# Tuning an antibody Fv against a bacterial VRR-NUC domain protein

The starting design is an antibody Fv that sits across one helix of a bacterial VRR-NUC domain-containing protein and the loop that follows it. All structures and binding outcomes here are computer predictions, not measurements.

Target: MRESKLERDLVKAIRERGGKCWKWVSPGTAGVPDRLCFLPGGRLVIVEMKAPGEQPRPLQLKRHRELQDLGFEVRVIDSEAGIHEI

Starting Fv: VH: QVQLVQSGAEVKKPGSSVKVSCKASGGTSRIYAISWVRQAPGQGLEYLGEVYMNNYSTNYNKKFKGRVTITADKSTSTAYMELSSLRSEDTAVYYCARRDTGDSDDSSGFQYWGQGTMVTVSS VL: DVVMTQSPLSLPVTLGQPASISCRSSQSFLFDDDDPYLNWFQQRPGQSPRRLIYKVSNRASGVPDRFSGSGSGTDFTLKISRVEAEDVGVYYCMQTVLITYTFGQGTKLEIK

Predicted complex (target, then binder):
């Protein structure tokens, strides 16, 4: 399964739930996750996309920890099952 | 003053499961995680995973993939660690520890530790 | 996973003499300007771990000033300027920078 297909499937799944799944680009901060998923009810899920079995790079793991420590929900998604668990 | 109180010692047979509780009291951080660490007799410390008490997000040590489940109930400030398919090498003291985050000037965490729970796995 | 390697694993020390424990990581923690979450713990016999140092060099509350930490990148050190009888126990470094968090193997400090 390719990462790009998983990312497209994520965007579609979030939209079907009434949400917005926007690409996160931060020119001044390296290693931020791939997507910001805004869901009805004020829920924000920050998503790192990976091909099956791949793991985040060290800087990405540091960013995930920083965001979780601020109280945000962060997910690493490498499968269709991971998309449906959001 | 933060305190972490764990459930009592357990003796289990191989193949069964154990669930250890950790009740947190005190402290002022709005965002914190409860982490689980174990120590086999005469051995070092090993991280198992954690749960964030505000939103129940979890992180796990991949070594324990599929065998460890960490949950929480923020209404009682209690975290739980369940280890399934127990083996004799899972015999250890299981600690919970608190990581204050968010509003803390110290986000490294692990300032506060529970008293430990001895889990013995024997046939 | 990040492997934390402590040296020495056994450290006999004469009372009043200095002690030094090394901790090396398998990955560098040079990401930002801030000191990494590299921590040191003391475990006295029969007790839960107690945090001594956080973020490389900051002493936790109630920790005597004879304990100090230093280092960067992959190399970190805990020093005790004058060892006292109450310092007997096992000392662990721990990184809480990258999930999965990992401890060093421990260094057993003994008097004599």
């Amino acid at each position: 399964m390719r990462e790009s297909k998983l990312e497209r499937d994520l965007v579609k799944a979030i939209r079907e739930r009434g949400g917005k799944c926007w690409k996160w680009v931060s020119p001044g901060t390296a290693g931020v996750p791939d997507r910001l998923c805004f869901l009805p009810g004020g829920r924000l899920v920050i998503v790192e996309m990976k091909a099956p079995g791949e793991q985040p790079r060290p800087l990405q793991l540091k960013r995930h920890r920083e965001l979780q420590d601020l109280g945000f929900e962060v997910r690493v998604i490498d499968s269709e099952a991971g998309i449906h668990e959001i | 003053q933060v305190q972490l109180v764990q459930s009592g010692a357990e003796v289990k047979k191989p193949g069964s499961s154990v669930k250890v509780s950790c009740k947190a009291s005190g402290g002022t951080s709005r965002i914190y995680a409860i982490s689980w660490v174990r120590q086999a007799p005469g051995q070092g410390l090993e991280y198992l995973g954690e749960v964030y008490m505000n939103n129940y997000s979890t992180n796990y040590n991949k070594k324990f993939k599929g065998r460890v489940t960490i949950t929480a109930d923020k209404s009682t400030s209690t975290a739980y660690m369940e280890l399934s398919s127990l083996r004799s090498e899972d015999t250890a003291v299981y600690y919970c520890a608190r990581r204050d985050t968010g509003d803390s000037d110290d986000s490294s965490g692990f300032q506060y530790w529970g008293q430990g729970t001895m889990v013995t796995v024997s046939s | 996973d990040v492997v934390m390697t402590q040296s020495p694993l056994s450290l006999p020390v004469t009372l009043g003499q200095p002690a030094s424990i090394s901790c090396r990581s398998s990955q560098s923690f040079l990401f930002d300007d801030d000191d990494p979450y590299l921590n040191w713990f003391q475990q006295r016999p029969g007790q839960s771990p107690r945090r001594l140092i956080y973020k490389v060099s900051n002493r936790a509350s109630g920790v005597p000033d004879r304990f100090s930490g230093s280092g960067s990148g992959t190399d970190f050190t805990l020093k005790i300027s004058r060892v006292e009888a109450e310092d007997v126990g096992v000392y662990y470094c721990m990184q809480t920078v990258l999930i999965t968090y990992t401890f060093g193997q421990g260094t057993k400090l003994e008097i004599k």

Binder residues are marked HC (heavy chain) or LC (light chain) and numbered sequentially along each chain. Unmarked residues belong to the target.

The light chain covers the start of the helix. LC Phe31 and LC Leu98 lie around Pro58 and Lys62, LC Asp32 forms salt bridges with Lys62 and Arg63, and LC Tyr37 rests against Arg65. The heavy chain takes the far end, where HC Tyr52, HC Arg99 and HC Thr101 converge on Asp69, HC Asn59 hydrogen-bonds to Gln68, and HC Asn54 and HC Asn55 bond to the Gly71 backbone.

## Round 1: LC Phe31→Tyr / LC Ile99→Leu

LC Phe31, in CDR-L1, covers Pro58, Leu59 and Lys62, while LC Ile99, in CDR-L3, only grazes Leu61 and Gln68. Predicted binding is essentially unchanged, so the starting Fv remains the working design. Both replacements reproduce the old contacts, and the added hydroxyl apparently finds nothing useful to do.

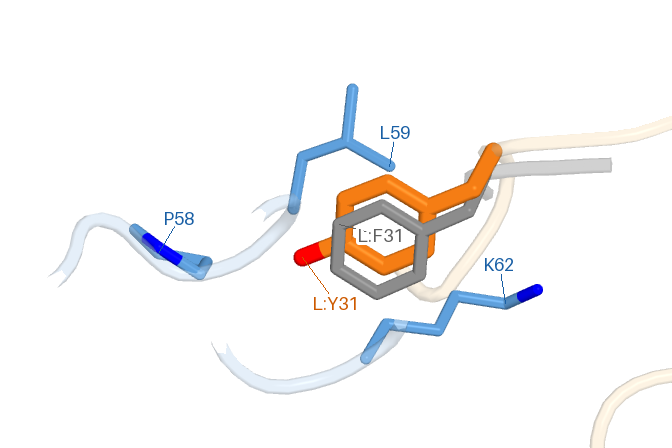
LC Phe31→Tyr beside Pro58, Leu59 and Lys62, with the old side chain gray, the new one orange and target residues blue. In every panel, a dashed line is a polar contact in that particular model; the text counts only contacts that most of the models share.

## Round 2: LC Tyr37→Phe / LC Val97→Ile

LC Tyr37 leans on Arg65, and LC Val97 sits at the fringe of Lys62 and Arg65. The predicted effect is neutral, and neither mutation is kept. Phenylalanine still meets Arg65, suggesting that the hydroxyl is dispensable. Isoleucine reaches Lys62 without evident benefit.

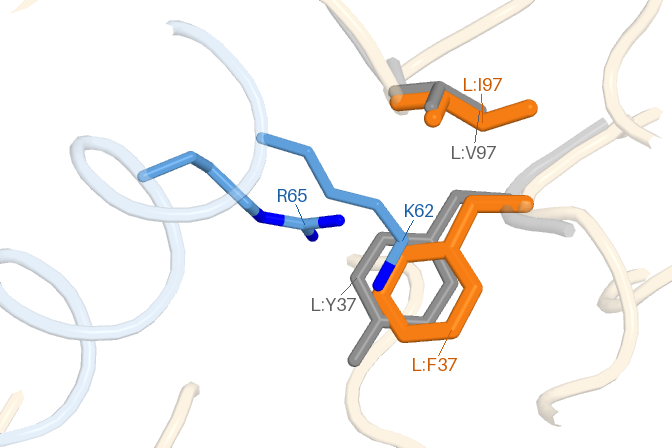
LC Tyr37→Phe / LC Val97→Ile with Lys62 and Arg65.

## Round 3: HC Asn59→Gln / LC Thr96→Lys

HC Asn59, in CDR-H2, hydrogen-bonds to Gln68, and LC Thr96 bonds to Arg65 through its own backbone. The calculation strongly disfavors the pair, which is dropped. No reliable pose emerges, so the new contacts are unknown. A lysine might repel Arg65, or the longer amide might fit Gln68 poorly.

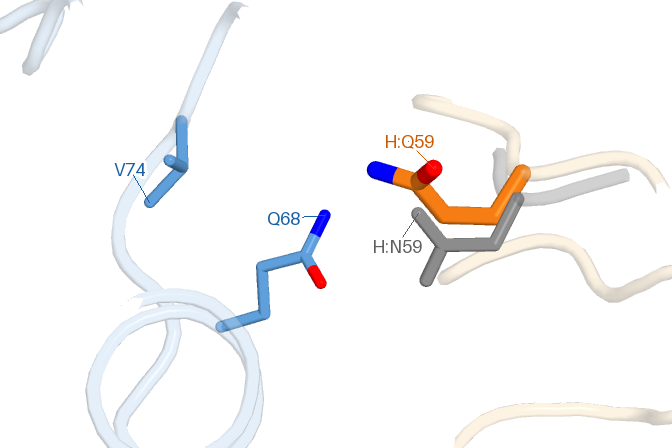
HC Asn59→Gln near Gln68 and Val74, with the variant laid onto the earlier design's pose.

## Round 4: LC Gln27→Val / LC Asp32→Trp

LC Gln27 brushes Pro58, while LC Asp32 pairs with Lys62 and Arg63 despite lying near the like-charged Glu66. These mutations are predicted to diminish binding and are set aside. Valine makes no lasting contact, and tryptophan lies against Leu59. That hydrophobic contact probably fails to repay the lost salt bridges.

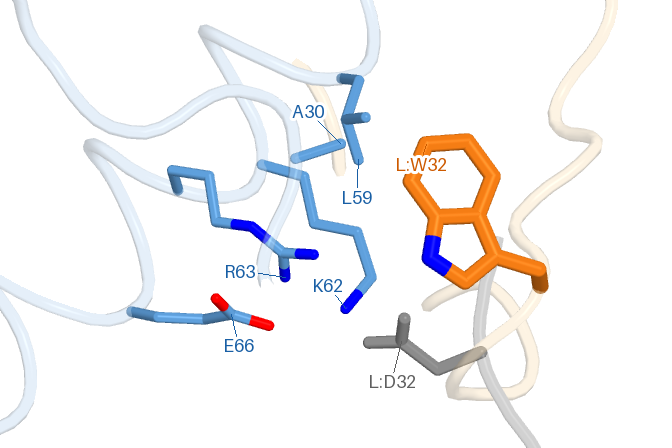
LC Asp32→Trp with Leu59, Lys62, Arg63 and Glu66.

## Round 5: HC Ile31→Leu / LC Tyr101→Phe

HC Ile31, in CDR-H1, rests on Leu70 and Gly71, and LC Tyr101 hardly reaches Arg65. Predicted binding is improved, and this becomes the working design.

Leucine keeps only the Leu70 contact, while phenylalanine settles against Arg65. Nearby, LC Val97 now meets Lys62 and LC Ile99 meets Arg65. Removing the hydroxyl may let CDR-L3 sit closer to the helix, although the two mutations' contributions cannot be separated.

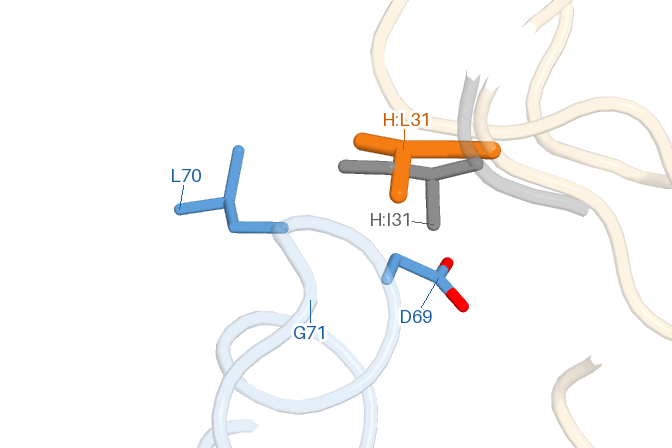
HC Ile31→Leu beside Asp69, Leu70 and Gly71.

## Round 6: HC Gly102→Ile / LC Phe31→Tyr

In the working design, HC Gly102 of CDR-H3 just skims Asp69, and LC Phe31 covers Pro58, Leu59 and Lys62. The calculation shows no real preference, so nothing carries forward. Isoleucine stays marginal, and tyrosine loses Pro58. HC Leu31 picks up Gly71 while the HC Ser107 backbone releases Arg65, so small gains and losses may cancel.

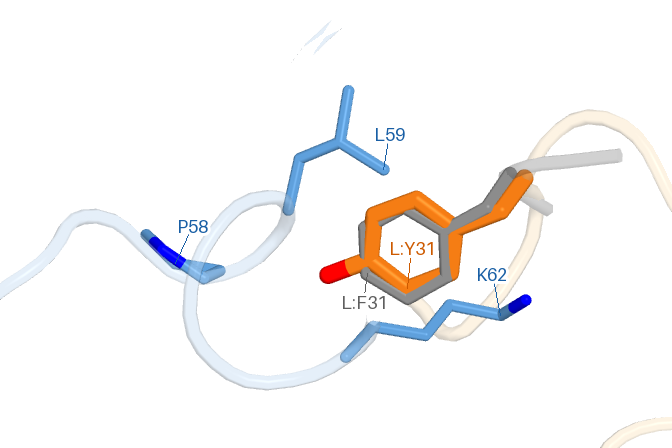
LC Phe31→Tyr with Pro58, Leu59 and Lys62.

## Round 7: HC Asn59→Tyr / HC Ser108→Trp

HC Asn59 holds its hydrogen bond to Gln68, and HC Ser108 lies at the edge of Arg65. The predicted effect is strongly negative, and the working design stands.

Tyrosine both bonds to and leans on Gln68, while tryptophan scarcely engages Arg65. Elsewhere, HC Asn55 loses the Gly71 backbone, HC Ser107 loses Arg65 and LC Val97 loses Lys62. The added bulk may be shifting the surrounding loops.

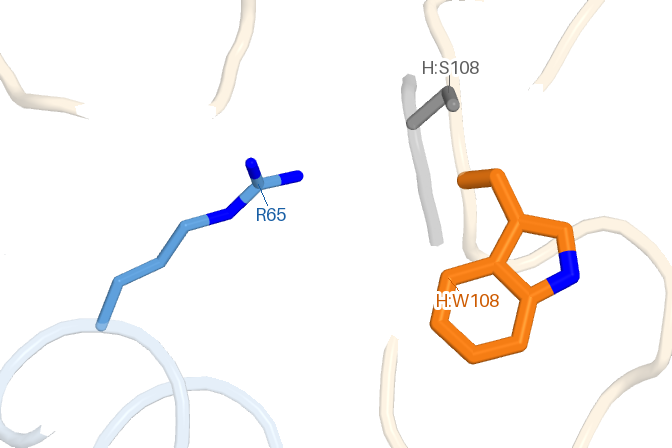
HC Ser108→Trp near Arg65.

## Round 8: HC Leu31→Pro / LC Leu98→Ala

HC Leu31 contacts Leu70 at one end of the helix, and LC Leu98 contacts Pro58 and Lys62 at the other. Predicted binding is sharply reduced, so both leucines stay. The variant cannot be placed with confidence. Proline may distort CDR-H1 and alanine removes hydrophobic surface, and either could be responsible.

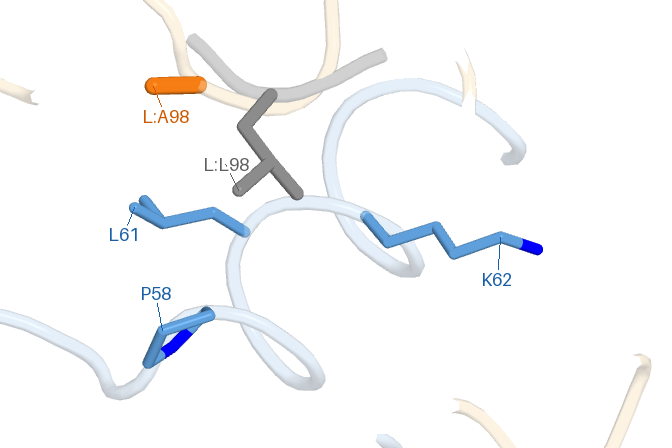
LC Leu98→Ala with Pro58, Leu61 and Lys62.

## Round 9: LC Phe31→Gln / LC Phe101→Asp

LC Phe31 spans Pro58, Leu59 and Lys62, and LC Phe101 lies along Arg65. With both made polar, predicted binding stays about level, and the pair is not adopted.

Glutamine has no stable contact, and Arg65 parts from LC Tyr37 and HC Ser107. In exchange, Arg65 forms salt bridges with LC Asp101 and HC Glu50, and LC Leu30 meets Leu59. Charge pairing seems to help offset the lost packing.

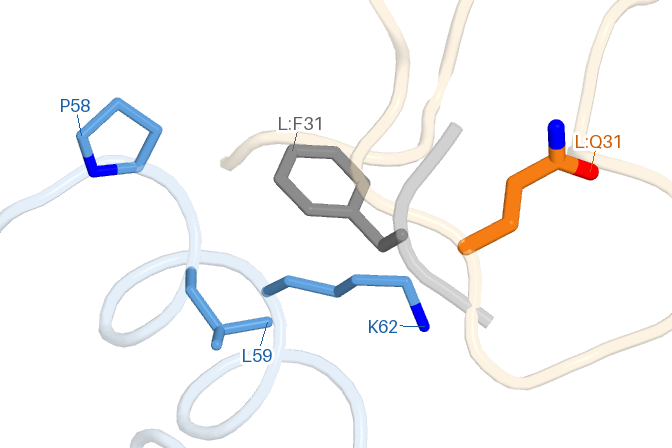
LC Phe31→Gln beside Pro58, Leu59 and Lys62.

## Round 10: HC Ser57→Gln / LC Ile99→Thr

HC Ser57, in CDR-H2, makes only glancing contact with Gln68 and Glu73, while LC Ile99 sits against Arg65. The pair is predicted to boost binding and enters the working design.

Glutamine lies against Gln68, hydrogen-bonds to it, and also bonds to the backbone of Phe72 and Val74. Threonine retains the Arg65 contact. The likeliest explanation is that a long amide, able to both donate and accept hydrogen bonds, reaches groups that serine cannot, though threonine may contribute too.

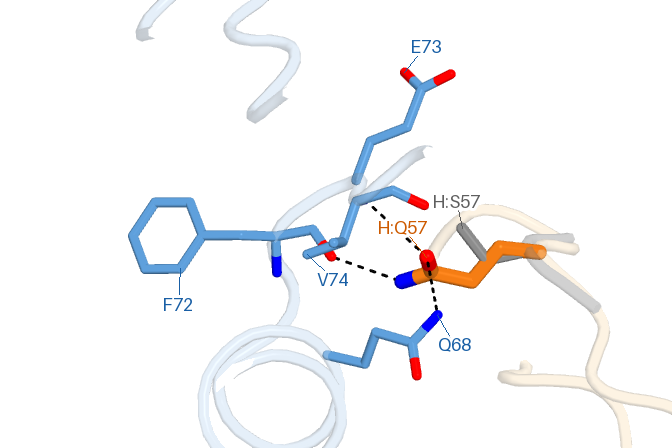
HC Ser57→Gln with Gln68, Phe72, Glu73 and Val74.

## Round 11: LC Thr96→Ser / LC Val97→Ala

The LC Thr96 backbone bonds to Arg65, and LC Val97 rests on Lys62. Trimming both has little predicted effect, and the working design stays as it is. Serine preserves the backbone bond, alanine nearly loses Lys62, and LC Phe101 comes off Arg65. Those packing contacts appear to count for little here.

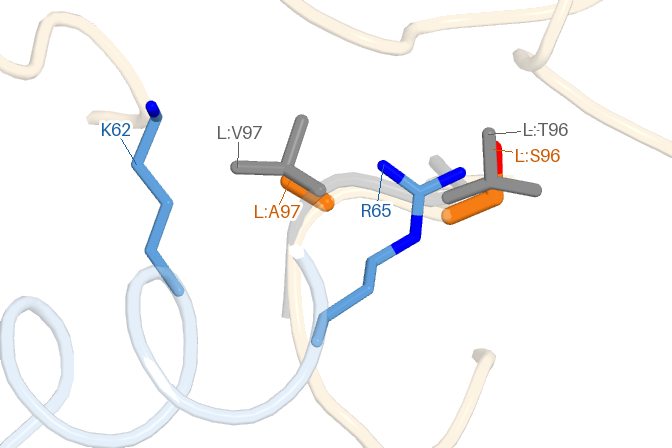
LC Thr96→Ser / LC Val97→Ala with Lys62 and Arg65.

## Round 12: LC Thr96→Glu / LC Val97→Asp

The same residues, bonded to Arg65 and resting on Lys62 respectively, now become acidic. This is disfavored by the calculation and discarded.

Arg65 gains salt bridges with LC Glu96 and HC Glu50, and LC Thr99 reaches Leu61, but LC Asp97 finds no steady partner. HC Asn55 also loses Gly71, LC Gln27 loses Pro58 and LC Tyr37 loses Arg65. These losses, perhaps with the cost of desolvating an unpaired carboxylate, plausibly outweigh the gains.

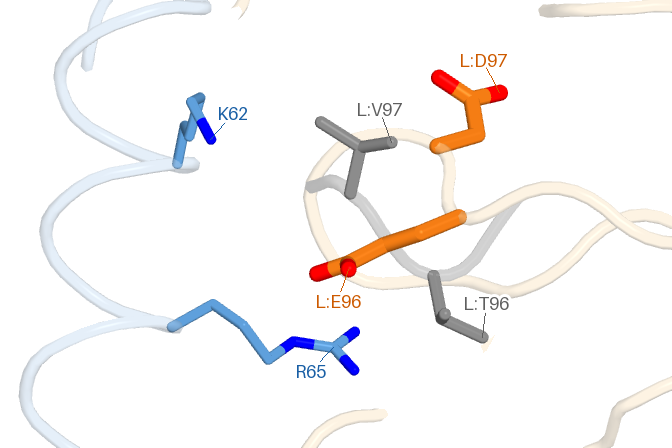
LC Thr96→Glu / LC Val97→Asp with Lys62 and Arg65.

## Round 13: HC Leu31→Tyr / LC Phe31→Met

HC Leu31 sits on Leu70, and LC Phe31 on Pro58, Leu59 and Lys62. The predicted effect is negative, so the pair is not kept. Methionine preserves the phenylalanine's contacts, whereas tyrosine trades Leu70 for Gly71. Losing the hydrophobic contact between leucines is a plausible cause.

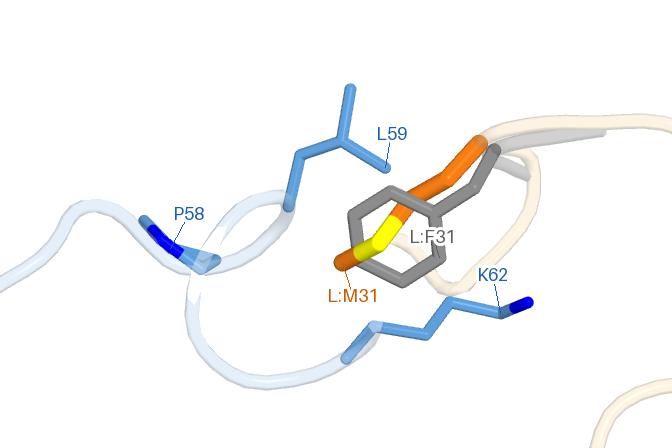
LC Phe31→Met beside Pro58, Leu59 and Lys62.

## Round 14: LC Gln27→Ile / LC Phe31→Met

LC Gln27 by now lies against Pro58, which LC Phe31 also covers along with Leu59 and Lys62. The calculation favors this pair, and both mutations join the working design.

The new residues touch the same partners, so contacts alone do not explain the gain. Isoleucine may suit the nonpolar proline ring better than glutamine does. Since round 13 shares the methionine, the accompanying mutations account for the difference between the two outcomes, and methionine's own effect remains unknown.

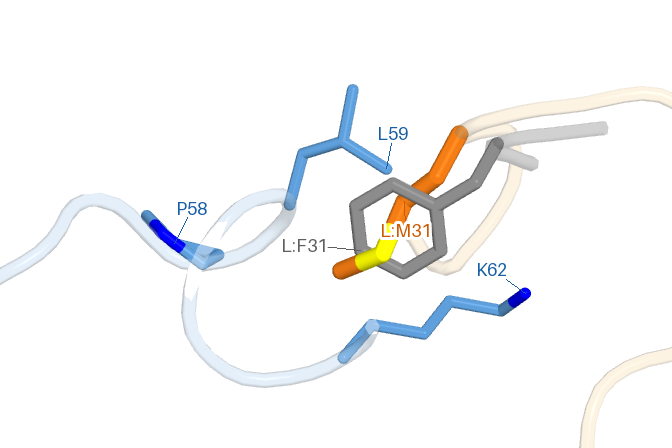
LC Phe31→Met with Pro58, Leu59 and Lys62.

## Round 15: HC Leu31→Phe / LC Phe101→Gly

HC Leu31 meets Leu70, and LC Phe101 flanks Arg65. Predicted binding is reduced, leaving the working design in place. Neither replacement holds a contact, LC Asp34 loses a salt bridge to Lys62, and the LC Val97 backbone loses a bond to Arg65. Glycine may loosen CDR-L3, while an aromatic ring at HC 31 again misses Leu70.

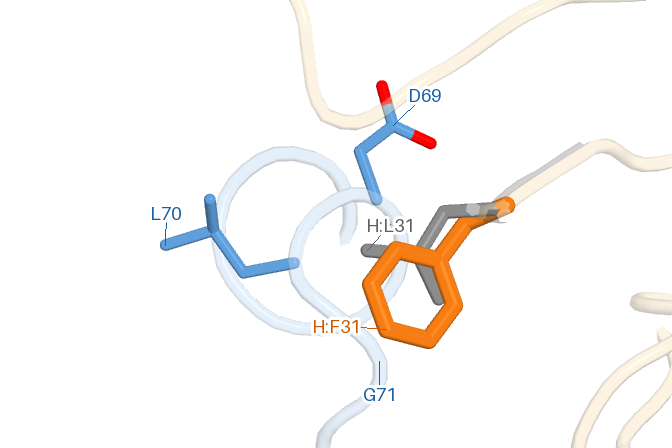
HC Leu31→Phe near Asp69, Leu70 and Gly71.

## Round 16: HC Asn59→Ser / LC Asp32→Asn

HC Asn59 bonds to Gln68, and LC Asp32 bridges Lys62 and Arg63. The mutations are predicted to diminish binding greatly and are rejected.

Neither new side chain stays in contact with the target. HC Gln57 shifts its packing from Gln68 to Glu73, LC Val97 loses its bond to Arg65, and LC Thr99 leaves His64. Shortening one residue and neutralizing the other probably removes a polar anchor from each chain.

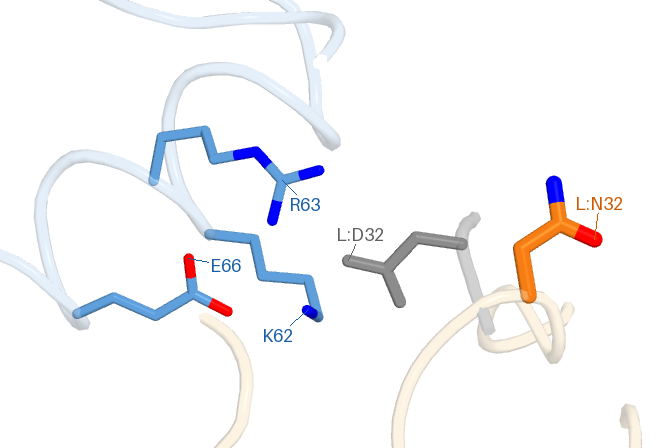
LC Asp32→Asn with Lys62, Arg63 and Glu66.

## The resulting design

The best design is the one from round 14, with predicted binding much improved over the start and a confidently modelled interface. It carries HC Ile31→Leu / HC Ser57→Gln / LC Gln27→Ile / LC Phe31→Met / LC Ile99→Thr / LC Tyr101→Phe.

Final Fv: VH: QVQLVQSGAEVKKPGSSVKVSCKASGGTSRLYAISWVRQAPGQGLEYLGEVYMNNYQTNYNKKFKGRVTITADKSTSTAYMELSSLRSEDTAVYYCARRDTGDSDDSSGFQYWGQGTMVTVSS VL: DVVMTQSPLSLPVTLGQPASISCRSSISFLMDDDDPYLNWFQQRPGQSPRRLIYKVSNRASGVPDRFSGSGSGTDFTLKISRVEAEDVGVYYCMQTVLTTFTFGQGTKLEIK

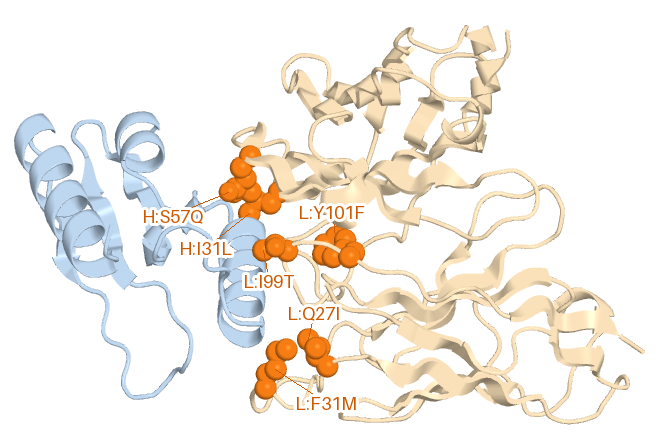
The final complex, with the target pale blue, the binder pale orange and side chains that differ from the start as orange spheres.

## What this target wants from a binder

Every round pairs two mutations, so preferences at single positions are inferences. At the start of the helix, the predictions favor nonpolar cover around Pro58 from LC Ile27, LC Met31 and LC Leu98, although LC 31 appears fairly tolerant. They also favor keeping LC Asp32 opposite Lys62 and Arg63, with LC Asp34 alongside.

In the middle, Arg65 is best served by packing from LC Tyr37, LC Thr99 and LC Phe101, plus hydrogen bonds from the CDR-L3 backbone. Variants that add salt bridges to it bring no net predicted gain.

At the far end, the favored arrangement puts leucine at HC 31 against Leu70, glutamine at HC 57 between Gln68 and the target backbone, and asparagine at HC 59 on Gln68. HC Tyr52, HC Arg99 and HC Thr101 still hold Asp69, though no round tests them.

The predictions argue most strongly against replacing HC Asn59, since every variant that does so fares far worse. They also discourage removing the charge at LC 32, placing aromatics or proline at HC 31, and introducing charges at LC 96 and LC 97.